Student: What is the tryptophan on the target's surface doing?

Tutor: It sits in a helix of this 2'-5' RNA ligase family protein from Bosea, offering its broad ring to a 90-residue minibinder. The structures are modeled, and every statement about binding is a prediction drawn from them, not a measurement.

Student: Here is the target: MTKPSSRQLNLFGPDVDLGAGSAPPRRRPPRDRDENRYFFAFRPPVDVTHSIDIFGRGLCRSLGSRSRLLGPSRYHITLCGIKGQGEAPAWIIAALKAIGGSVSAPIFDIAFDHARGYGRPGEPRAVFLASTQKISVLDDFYGRLRDAMQANGFRTNSGFNPHLTMFYDEHPVTNAIAPPVCFTVRDLVLIRSIYGASHHDHLARWPLRDRADVV

And the starting binder: MKFIKDLSPEELAEAKREFREWAKKNPSGRLVLGALNSSDDDDDDDDDNYFRLTFYFNSDGDVISITVESNDDDDDDDVLWLWYELFFRL

Computed backbone of the complex, before any changes:
């Protein structure tokens, strides 16, 4: 079990209690009401988002669930990001845009061959699409993006398990998908998600490189 | 657009002025940034993996303190030192 740690520096030498900056709590802080999220993601093409939506509705129905799907405008694969209260300062957004523009890869394919969910009664969790196959280009891209985030003072969480959430539900799900949901990843998006909003803002987009493949 | 570490002294001074003006509009007296967990929107990921960076500022919008909080003690000093160099070296 790890416990939270905190460190502080200030302009005036020894630590000074400034009233507004009390010591951080020892455990995970509660969510703030104005928490916005800024994250890098890959999105499926529009036609694939609609196919995912049809599949997700069918799966939700088969569970007897009334859960709401994220929807074609919100389906995505999260890489990494930050969260914070209120609108982030403009220079923070500019740094995120510089980070997004610093990483490139050839276009690559994803094949989601499973739907999974680890919800249980009273504890809904994501029901998501995932791949049982490692995608080396994606793992490498994530690692370089994470390194660029850290170089700018933005720590990312450990672990990378790429997935696409369809809805949240308390029923466990383990379903092989045949044929798999397949698509080509063609660009990186920087997304802003405002707490309580039902839509995503796309702040920036960077095309991946065309494959230099020959037949 | 540039990495934060690559800003010229003039660009950094402008970023600080913009942040000062932003801070005056945010009466809480602090800015809190956290790392995003493995979920992107509303997930209750229970692995307790989190990161939180807090800037404290005075009524004039000057940053006077910076803290880092995480459930992983590794490399917190590197993050804190980076932000210290940005705000206090000049």
């Amino acid at each position: 079990m790890t416990k939270p740690s905190s460190r502080q520096l200030n302009l005036f030498g020894p630590d000074v209690d400034l009233g507004a900056g009390s010591a951080p709590p020892r455990r995970r802080p509660p969510r703030d009401r104005d928490e916005n999220r800024y994250f890098f993601a890959f999105r499926p093409p529009v036609d694939v988002t609609h196919s995912i939506d049809i599949f997700g509705r069918g799966l939700c129905r088969s569970l007897g669930s009334r859960s709401r799907l994220l929807g074609p405008s919100r389906y995505h694969i999260t890489l990494c990001g930050i969260k914070g209260q209120g609108e982030a300062p403009a220079w923070i957004i500019a740094a995120l845009k510089a980070i997004g523009g610093s990483v490139s890869a050839p276009i690559f394919d994803i094949a989601f061959d499973h739907a999974r969910g680890y919800g249980r009664p009273g504890e809904p969790r994501a029901v998501f699409l995932a791949s049982t196959q490692k995608i080396s280009v994606l793992d490498d891209f994530y690692g370089r993006l994470r390194d660029a985030m850290q170089a700018n003072g933005f720590r990312t969480n450990s672990g990378f398990n790429p997935h696409l959430t369809m809805f949240y539900d308390e029923h466990p799900v383990t379903n092989a998908i045949a044929p798999p949901v397949c698509f080509t990843v063609r660009d990186l998006v920087l997304i802003r998600s405002i707490y309580g909003a039902s839509h995503h803002d796309h702040l920036a987009r960077w095309p991946l490189r065309d494959r230099a493949d020959v037949v | 657009m540039k990495f934060i570490k690559d800003l010229s002294p003039e660009e950094l001074a402008e970023a600080k002025r913009e942040f000062r003006e932003w801070a005056k509009k945010n009466p809480s007296g602090r800015l809190v940034l956290g790392a995003l967990n493995s979920s992107d929107d509303d997930d209750d990921d229970d692995d307790d993996n989190y990161f939180r960076l807090t800037f404290y500022f005075n009524s004039d919008g000057d940053v006077i303190s910076i803290t880092v909080e995480s459930n992983d003690d590794d490399d917190d000093d590197d993050v804190l030192w980076l932000w210290y160099e940005l705000f206090f070296r000049l």

Each mutant is compared with the parent, the best design so far. Mutations are in the binder, and the partners we name are the target's. What about F51D, where a strand phenylalanine rests against Arg155?

Tutor: Predicted binding is unchanged. Aspartate forms a salt bridge with Arg155, perhaps just repaying the lost packing.

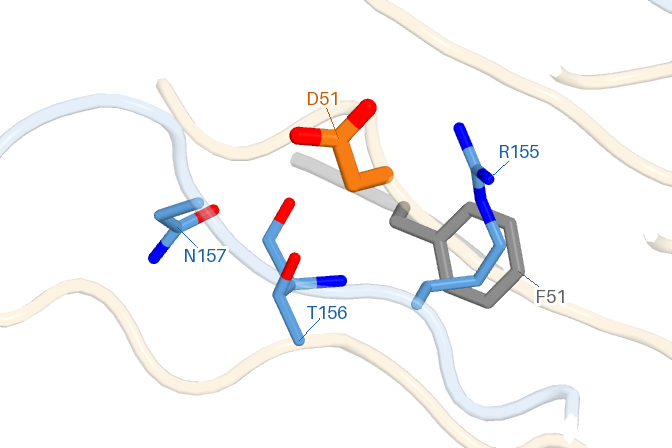
F51D near Arg155, with the old side chain gray, the new one orange and target residues blue. In every panel, a dashed line is a polar contact in that particular model; some don't hold up in repeat predictions, and the text doesn't count them.

Student: D73T changes a loop aspartate that grazes Lys3 and Ser5.

Tutor: It makes no real difference to predicted binding. Threonine finds no lasting partner, and there was probably little to lose.

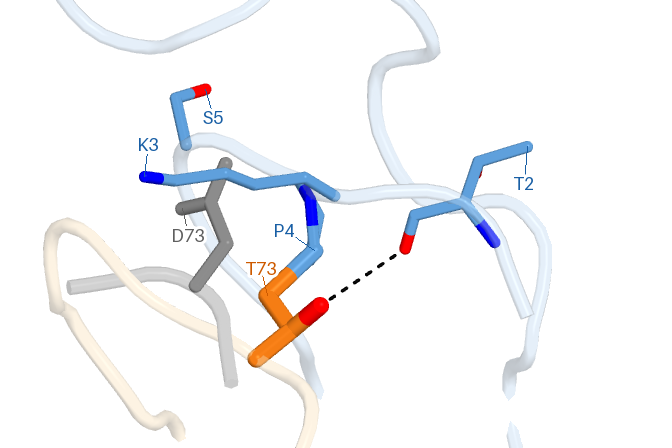
D73T beside the target's Lys3 and Ser5.

Student: And S70Y? That strand serine pairs its backbone with Ser5 and hydrogen-bonds to Arg155.

Tutor: The mutant is predicted to bind about as well. Tyrosine pairs with Arg7 instead and packs against Arg7 and Leu9, apparently an even trade.

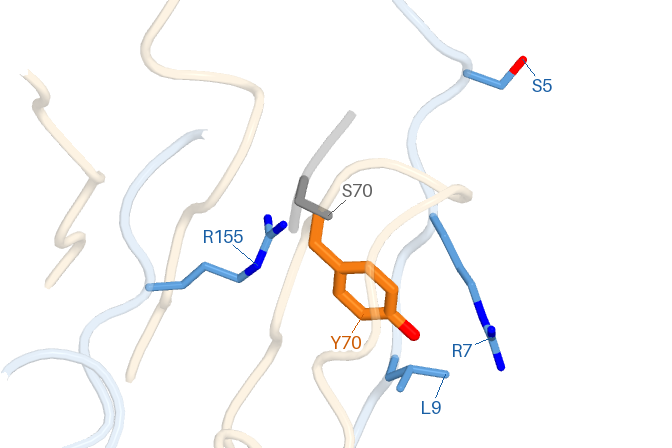
S70Y with the target's Ser5, Arg7, Leu9 and Arg155.

Student: D42Q replaces a loop aspartate that brushes Arg31 and Arg37.

Tutor: Predicted binding stays level. Glutamine hydrogen-bonds to Arg31, but such a bond may gain little over bonding to water.

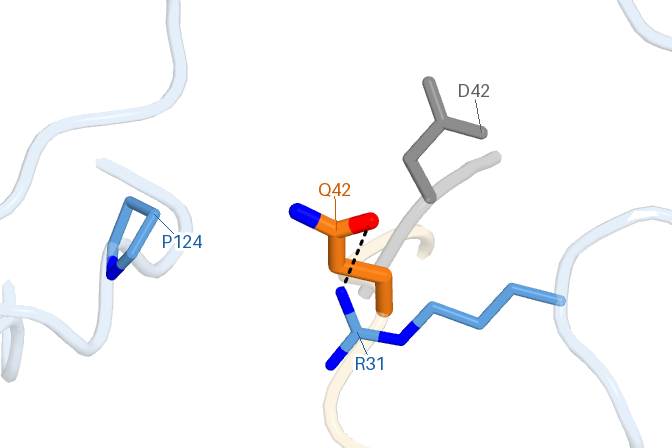
D42Q near the target's Arg31 and Pro124, with the old binder overlaid on the new pose.

Student: In the binder's second helix, Val79 touches Gly153. What does V79E do?

Tutor: It is predicted to bind better, and becomes the parent. Glutamate keeps that contact and reaches Arg155, packing against it and forming a salt bridge. It likely helps by adding a charge pair without giving up the old packing.

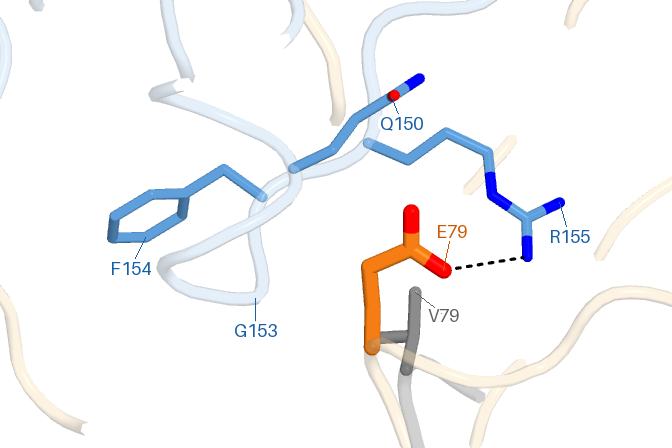
V79E with the target's Gly153 and Arg155.

Student: F57L alters a strand residue with no stable target contact.

Tutor: Predicted binding is sharply reduced. Leucine has no stable partner either, so the contacts don't explain it. The ring may support the binder's own fold.

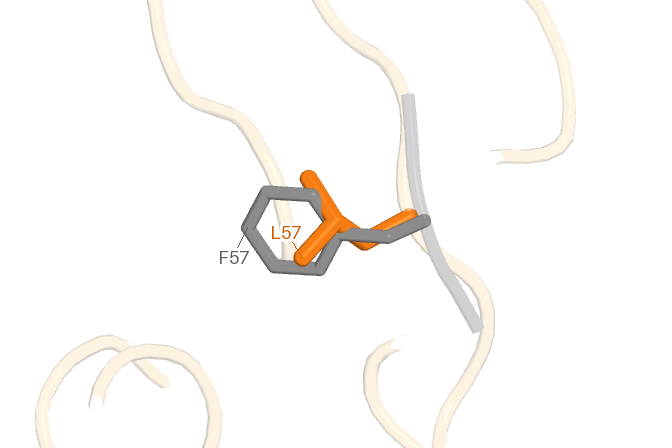
F57L, with no target residue near enough to draw.

Student: What about K5G, at a loop lysine that only skims Ala151?

Tutor: This mutant is predicted to bind much worse, and no reliable pose emerges. Glycine might make the binder's opening segment too flexible.

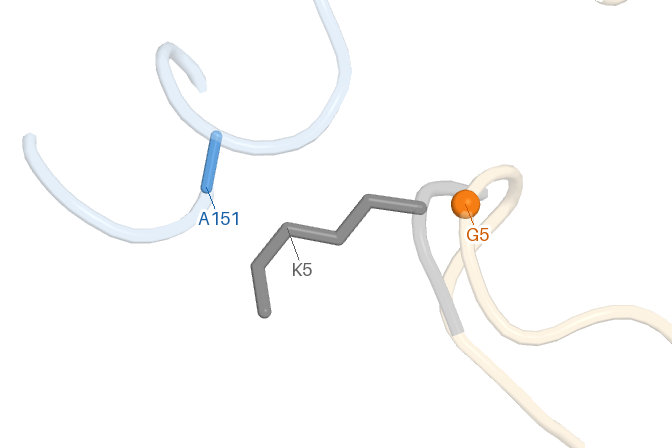
K5G near the target's Ala151.

Student: E18D shortens a glutamate in the first helix that lies against Ala90 and hydrogen-bonds to the backbone of Trp91.

Tutor: Predicted binding is improved, so E18D is kept. Aspartate packs on both residues and bonds to both backbones. The shorter side chain seems well placed to cap the start of that target helix, where backbone amides need partners.

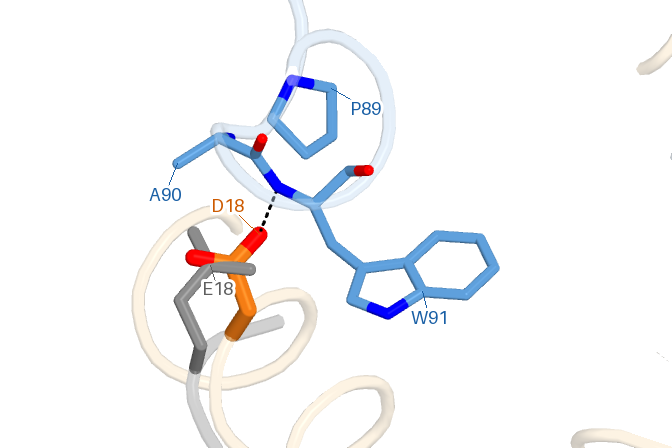
E18D with the target's Pro89, Ala90 and Trp91.

Student: Now M1E, F3M and F88M together. In the parent, Met1 has no firm contact, loop residue Phe3 touches Asn152, and helix residue Phe88 lies on Gly13 and Pro14.

Tutor: Predicted binding drops steeply, with no trustworthy pose. Losing aromatic packing could be responsible, but no single mutation can be blamed.

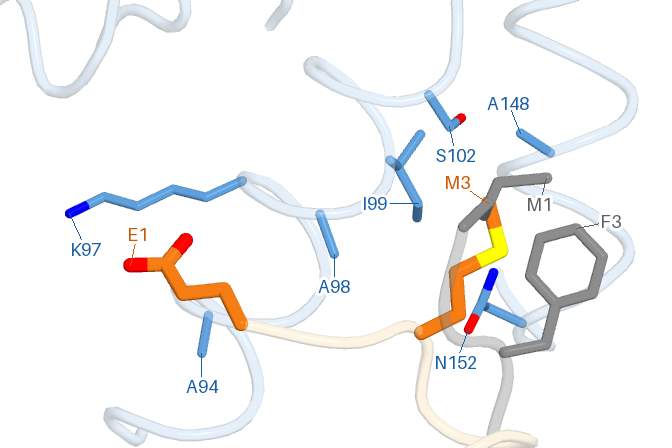
M1E and F3M near the target's Ala98, Ile99 and Asn152.

Student: S38A removes the hydroxyl from a loop serine that sits against Phe160.

Tutor: The mutant is predicted to bind far worse. Alanine still touches Phe160 and adds Leu79, while the binder's Asp18 loses hold of Ala90. The local contacts give no clear reason, though the hydroxyl may shape the loop.

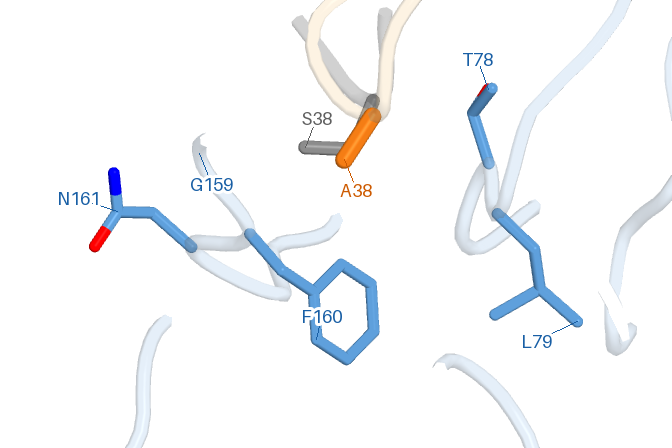
S38A with the target's Leu79 and Phe160.

Student: How about G34E, L36F and D41E? In the first strand, Gly34 pairs with Lys83, and Leu36 pairs with Gly81 while touching Arg37, Phe39 and Ile82. Loop residue Asp41 contacts Arg37, His76 and Tyr168.

Tutor: The combination is predicted to bind better, and all three carry forward. Both backbone pairings survive, and Glu34 and Phe36 pack against Lys83, although Glu34 is near the like-charged Glu35 of the target. Glu41 hydrogen-bonds to His76 and Thr78. Fuller packing and these bonds may both help, but the credit can't be divided.

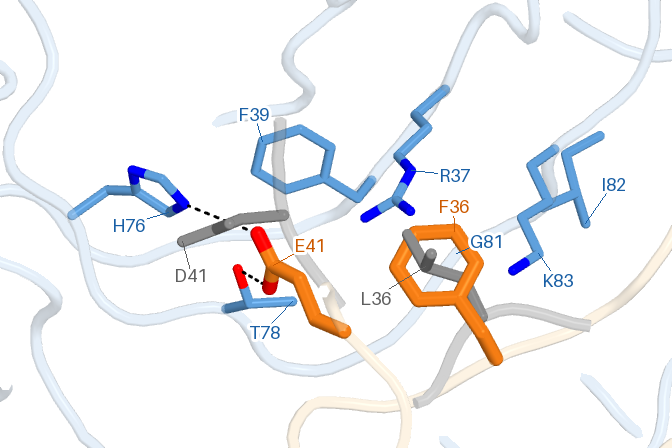
L36F and D41E with the target's Phe39, His76, Thr78 and Lys83.

Student: Then F36T, replacing the ring that lies on Arg37, Phe39 and the stretch from Gly81 to Lys83?

Tutor: Predicted binding is essentially unchanged, though the pose shifts. Threonine gives up Arg37 and Phe39 but retains the rest, suggesting that the backbone pairing with Gly81 matters more than the ring.

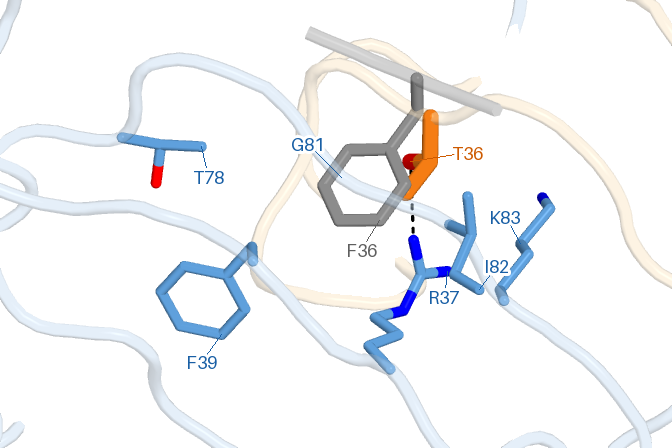
F36T with the target's Arg37, Phe39, Gly81 and Lys83.

Student: And S38L? In this parent, the serine touches Thr78 and Phe160 and hydrogen-bonds with the backbones of Leu79 and Asn161.

Tutor: It is predicted to bind worse. Leucine holds on to Phe160 alone. Since alanine also fared poorly, this spot probably needs a side chain that is both small and polar.

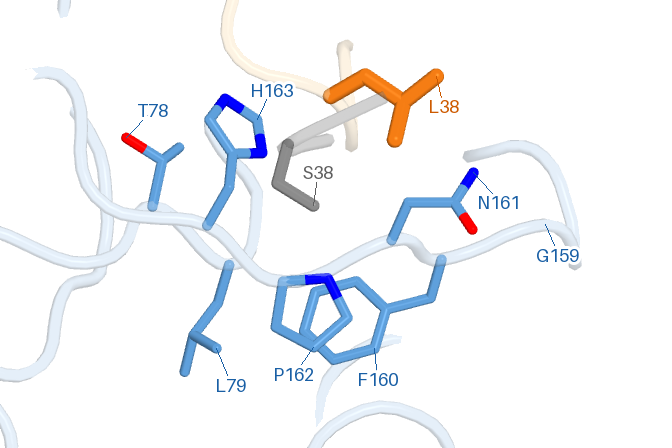
S38L with the target's Thr78, Leu79, Phe160 and Asn161.

Student: S39A comes with L82R. The loop serine hydrogen-bonds to the backbone of Gly159, and the helix leucine packs against Asn152.

Tutor: Predicted binding is greatly reduced. Alanine touches Gly159 without the bond, arginine hardly reaches Ala151 and Gly153, and several binder residues lose contact with Phe154. Either mutation could have loosened that patch.

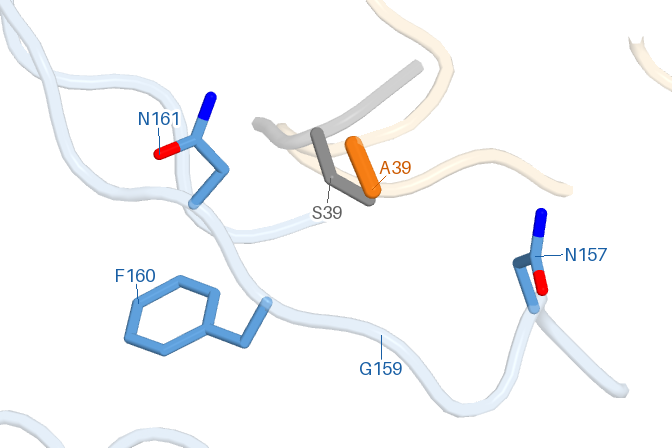
S39A near the target's Gly159 and Asn161.

Student: What of F36L, E41W and S70N? Phe36 covers Arg37, Phe39 and Gly81 through Lys83, Glu41 bonds to His76 and Thr78, and Ser70 bonds to Arg155.

Tutor: Together they are predicted to bind much worse, in a shifted pose. Leucine keeps the ring's partners, but tryptophan moves to Tyr118 and asparagine scarcely meets Arg155. The lost hydrogen bonds are plausible causes, though neither is isolated.

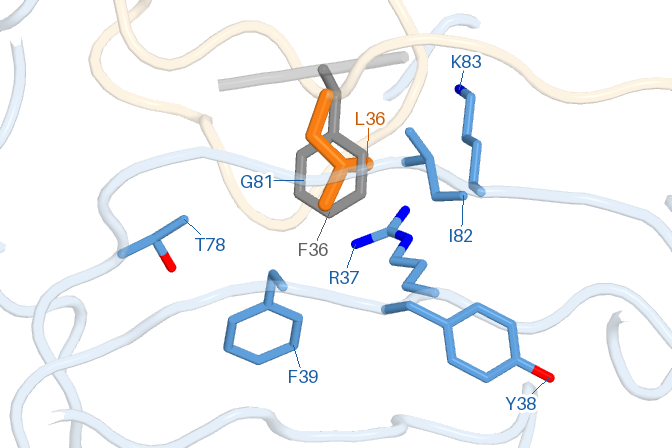
F36L with the target's Arg37, Phe39, Gly81 and Lys83.

Student: W83L changes a tryptophan in the second helix that packs against Trp91, Gly153 and Phe154 and hydrogen-bonds to the backbone of Gly153.

Tutor: Predicted binding falls a long way. Leucine makes no lasting target contact, and other binder residues come off Phe154. It is probably too small to span this patch, and its side chain cannot donate the hydrogen bond.

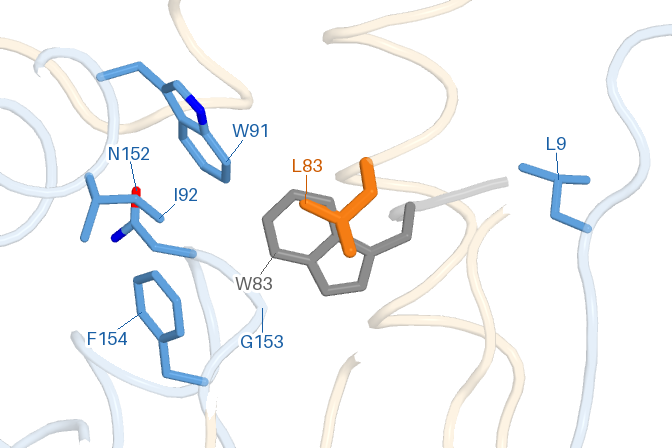
W83L with the target's Trp91, Gly153 and Phe154.

Student: Consider F19M with N26H. The helix phenylalanine rests on Pro89 and Trp91, while the loop asparagine has no regular partner.

Tutor: Predicted binding is improved, making this the parent. Methionine keeps both contacts, and histidine lightly touches Gly86 and Glu87. A flexible side chain may fit more comfortably, but the contacts reveal little, and either mutation could be responsible.

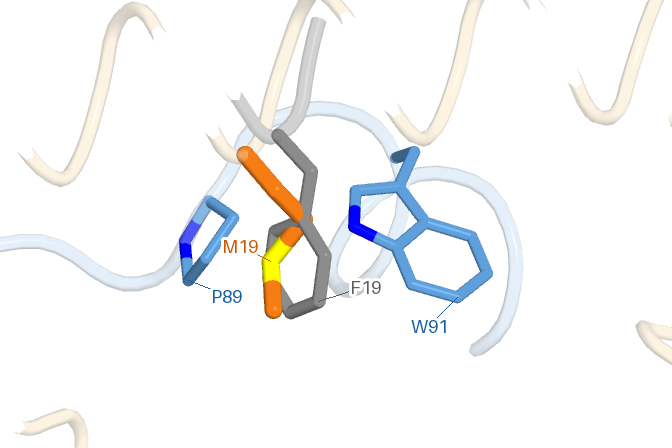
F19M with the target's Pro89 and Trp91.

Student: And A35S with D72Y? The strand alanine touches Phe154, and the loop aspartate forms a salt bridge with Arg155.

Tutor: The pair is predicted to bind much like the parent, which stays. Serine keeps Phe154 and bonds to the backbone of Arg155. Tyrosine lies along Arg155, Thr156 and Asn157, bonding to the backbone of Asn157. These gains may offset losing the salt bridge and the bond from the binder's Ser70 to Arg155.

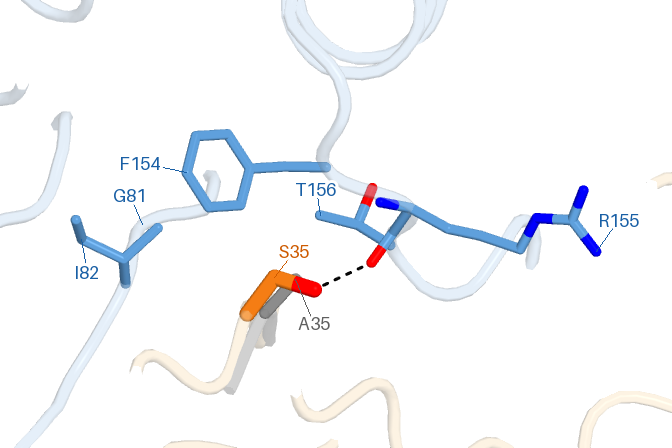
A35S and D72Y's neighborhood is shown in a close-up of A35S with the target's Phe154 and Arg155.

Student: Which design comes out best?

Tutor: The one carrying E18D, F19M, N26H, G34E, L36F, D41E and V79E. It is predicted to bind far better than the start, with a confidently modeled interface.

Its sequence is: MKFIKDLSPEELAEAKRDMREWAKKHPSGRLVLEAFNSSDEDDDDDDDNYFRLTFYFNSDGDVISITVESNDDDDDDDELWLWYELFFRL

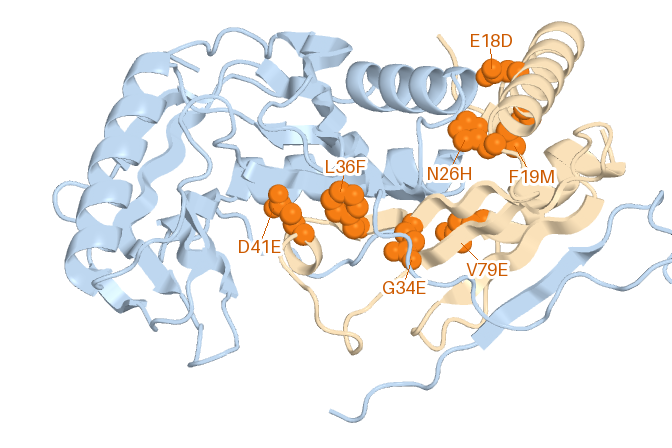
The final complex, with the target pale blue, the binder pale orange and the mutated side chains as orange spheres.

Student: So what does this target want from a binder?

Tutor: The predictions favor hydrophobic cover over the target's Trp91 and Phe154, especially from a tryptophan at binder position 83, with methionine fitting nearby at 19. They favor a short acid at 18, facing the backbone of Ala90 and Trp91, and glutamate at 79, reaching Arg155. Acids at 51 and 72 appear optional.

Along the target's Leu79 to Lys83, they favor backbone pairing, with some freedom of side chain at binder position 36 but serine at 38. Hydrogen-bonding side chains at 39 and 41 also look useful, on less direct evidence.

They argue against nonpolar replacements at 38, shrinking the binder's Trp83, and assuming that its Lys5 or Phe57 is expendable just because it makes little contact with the target.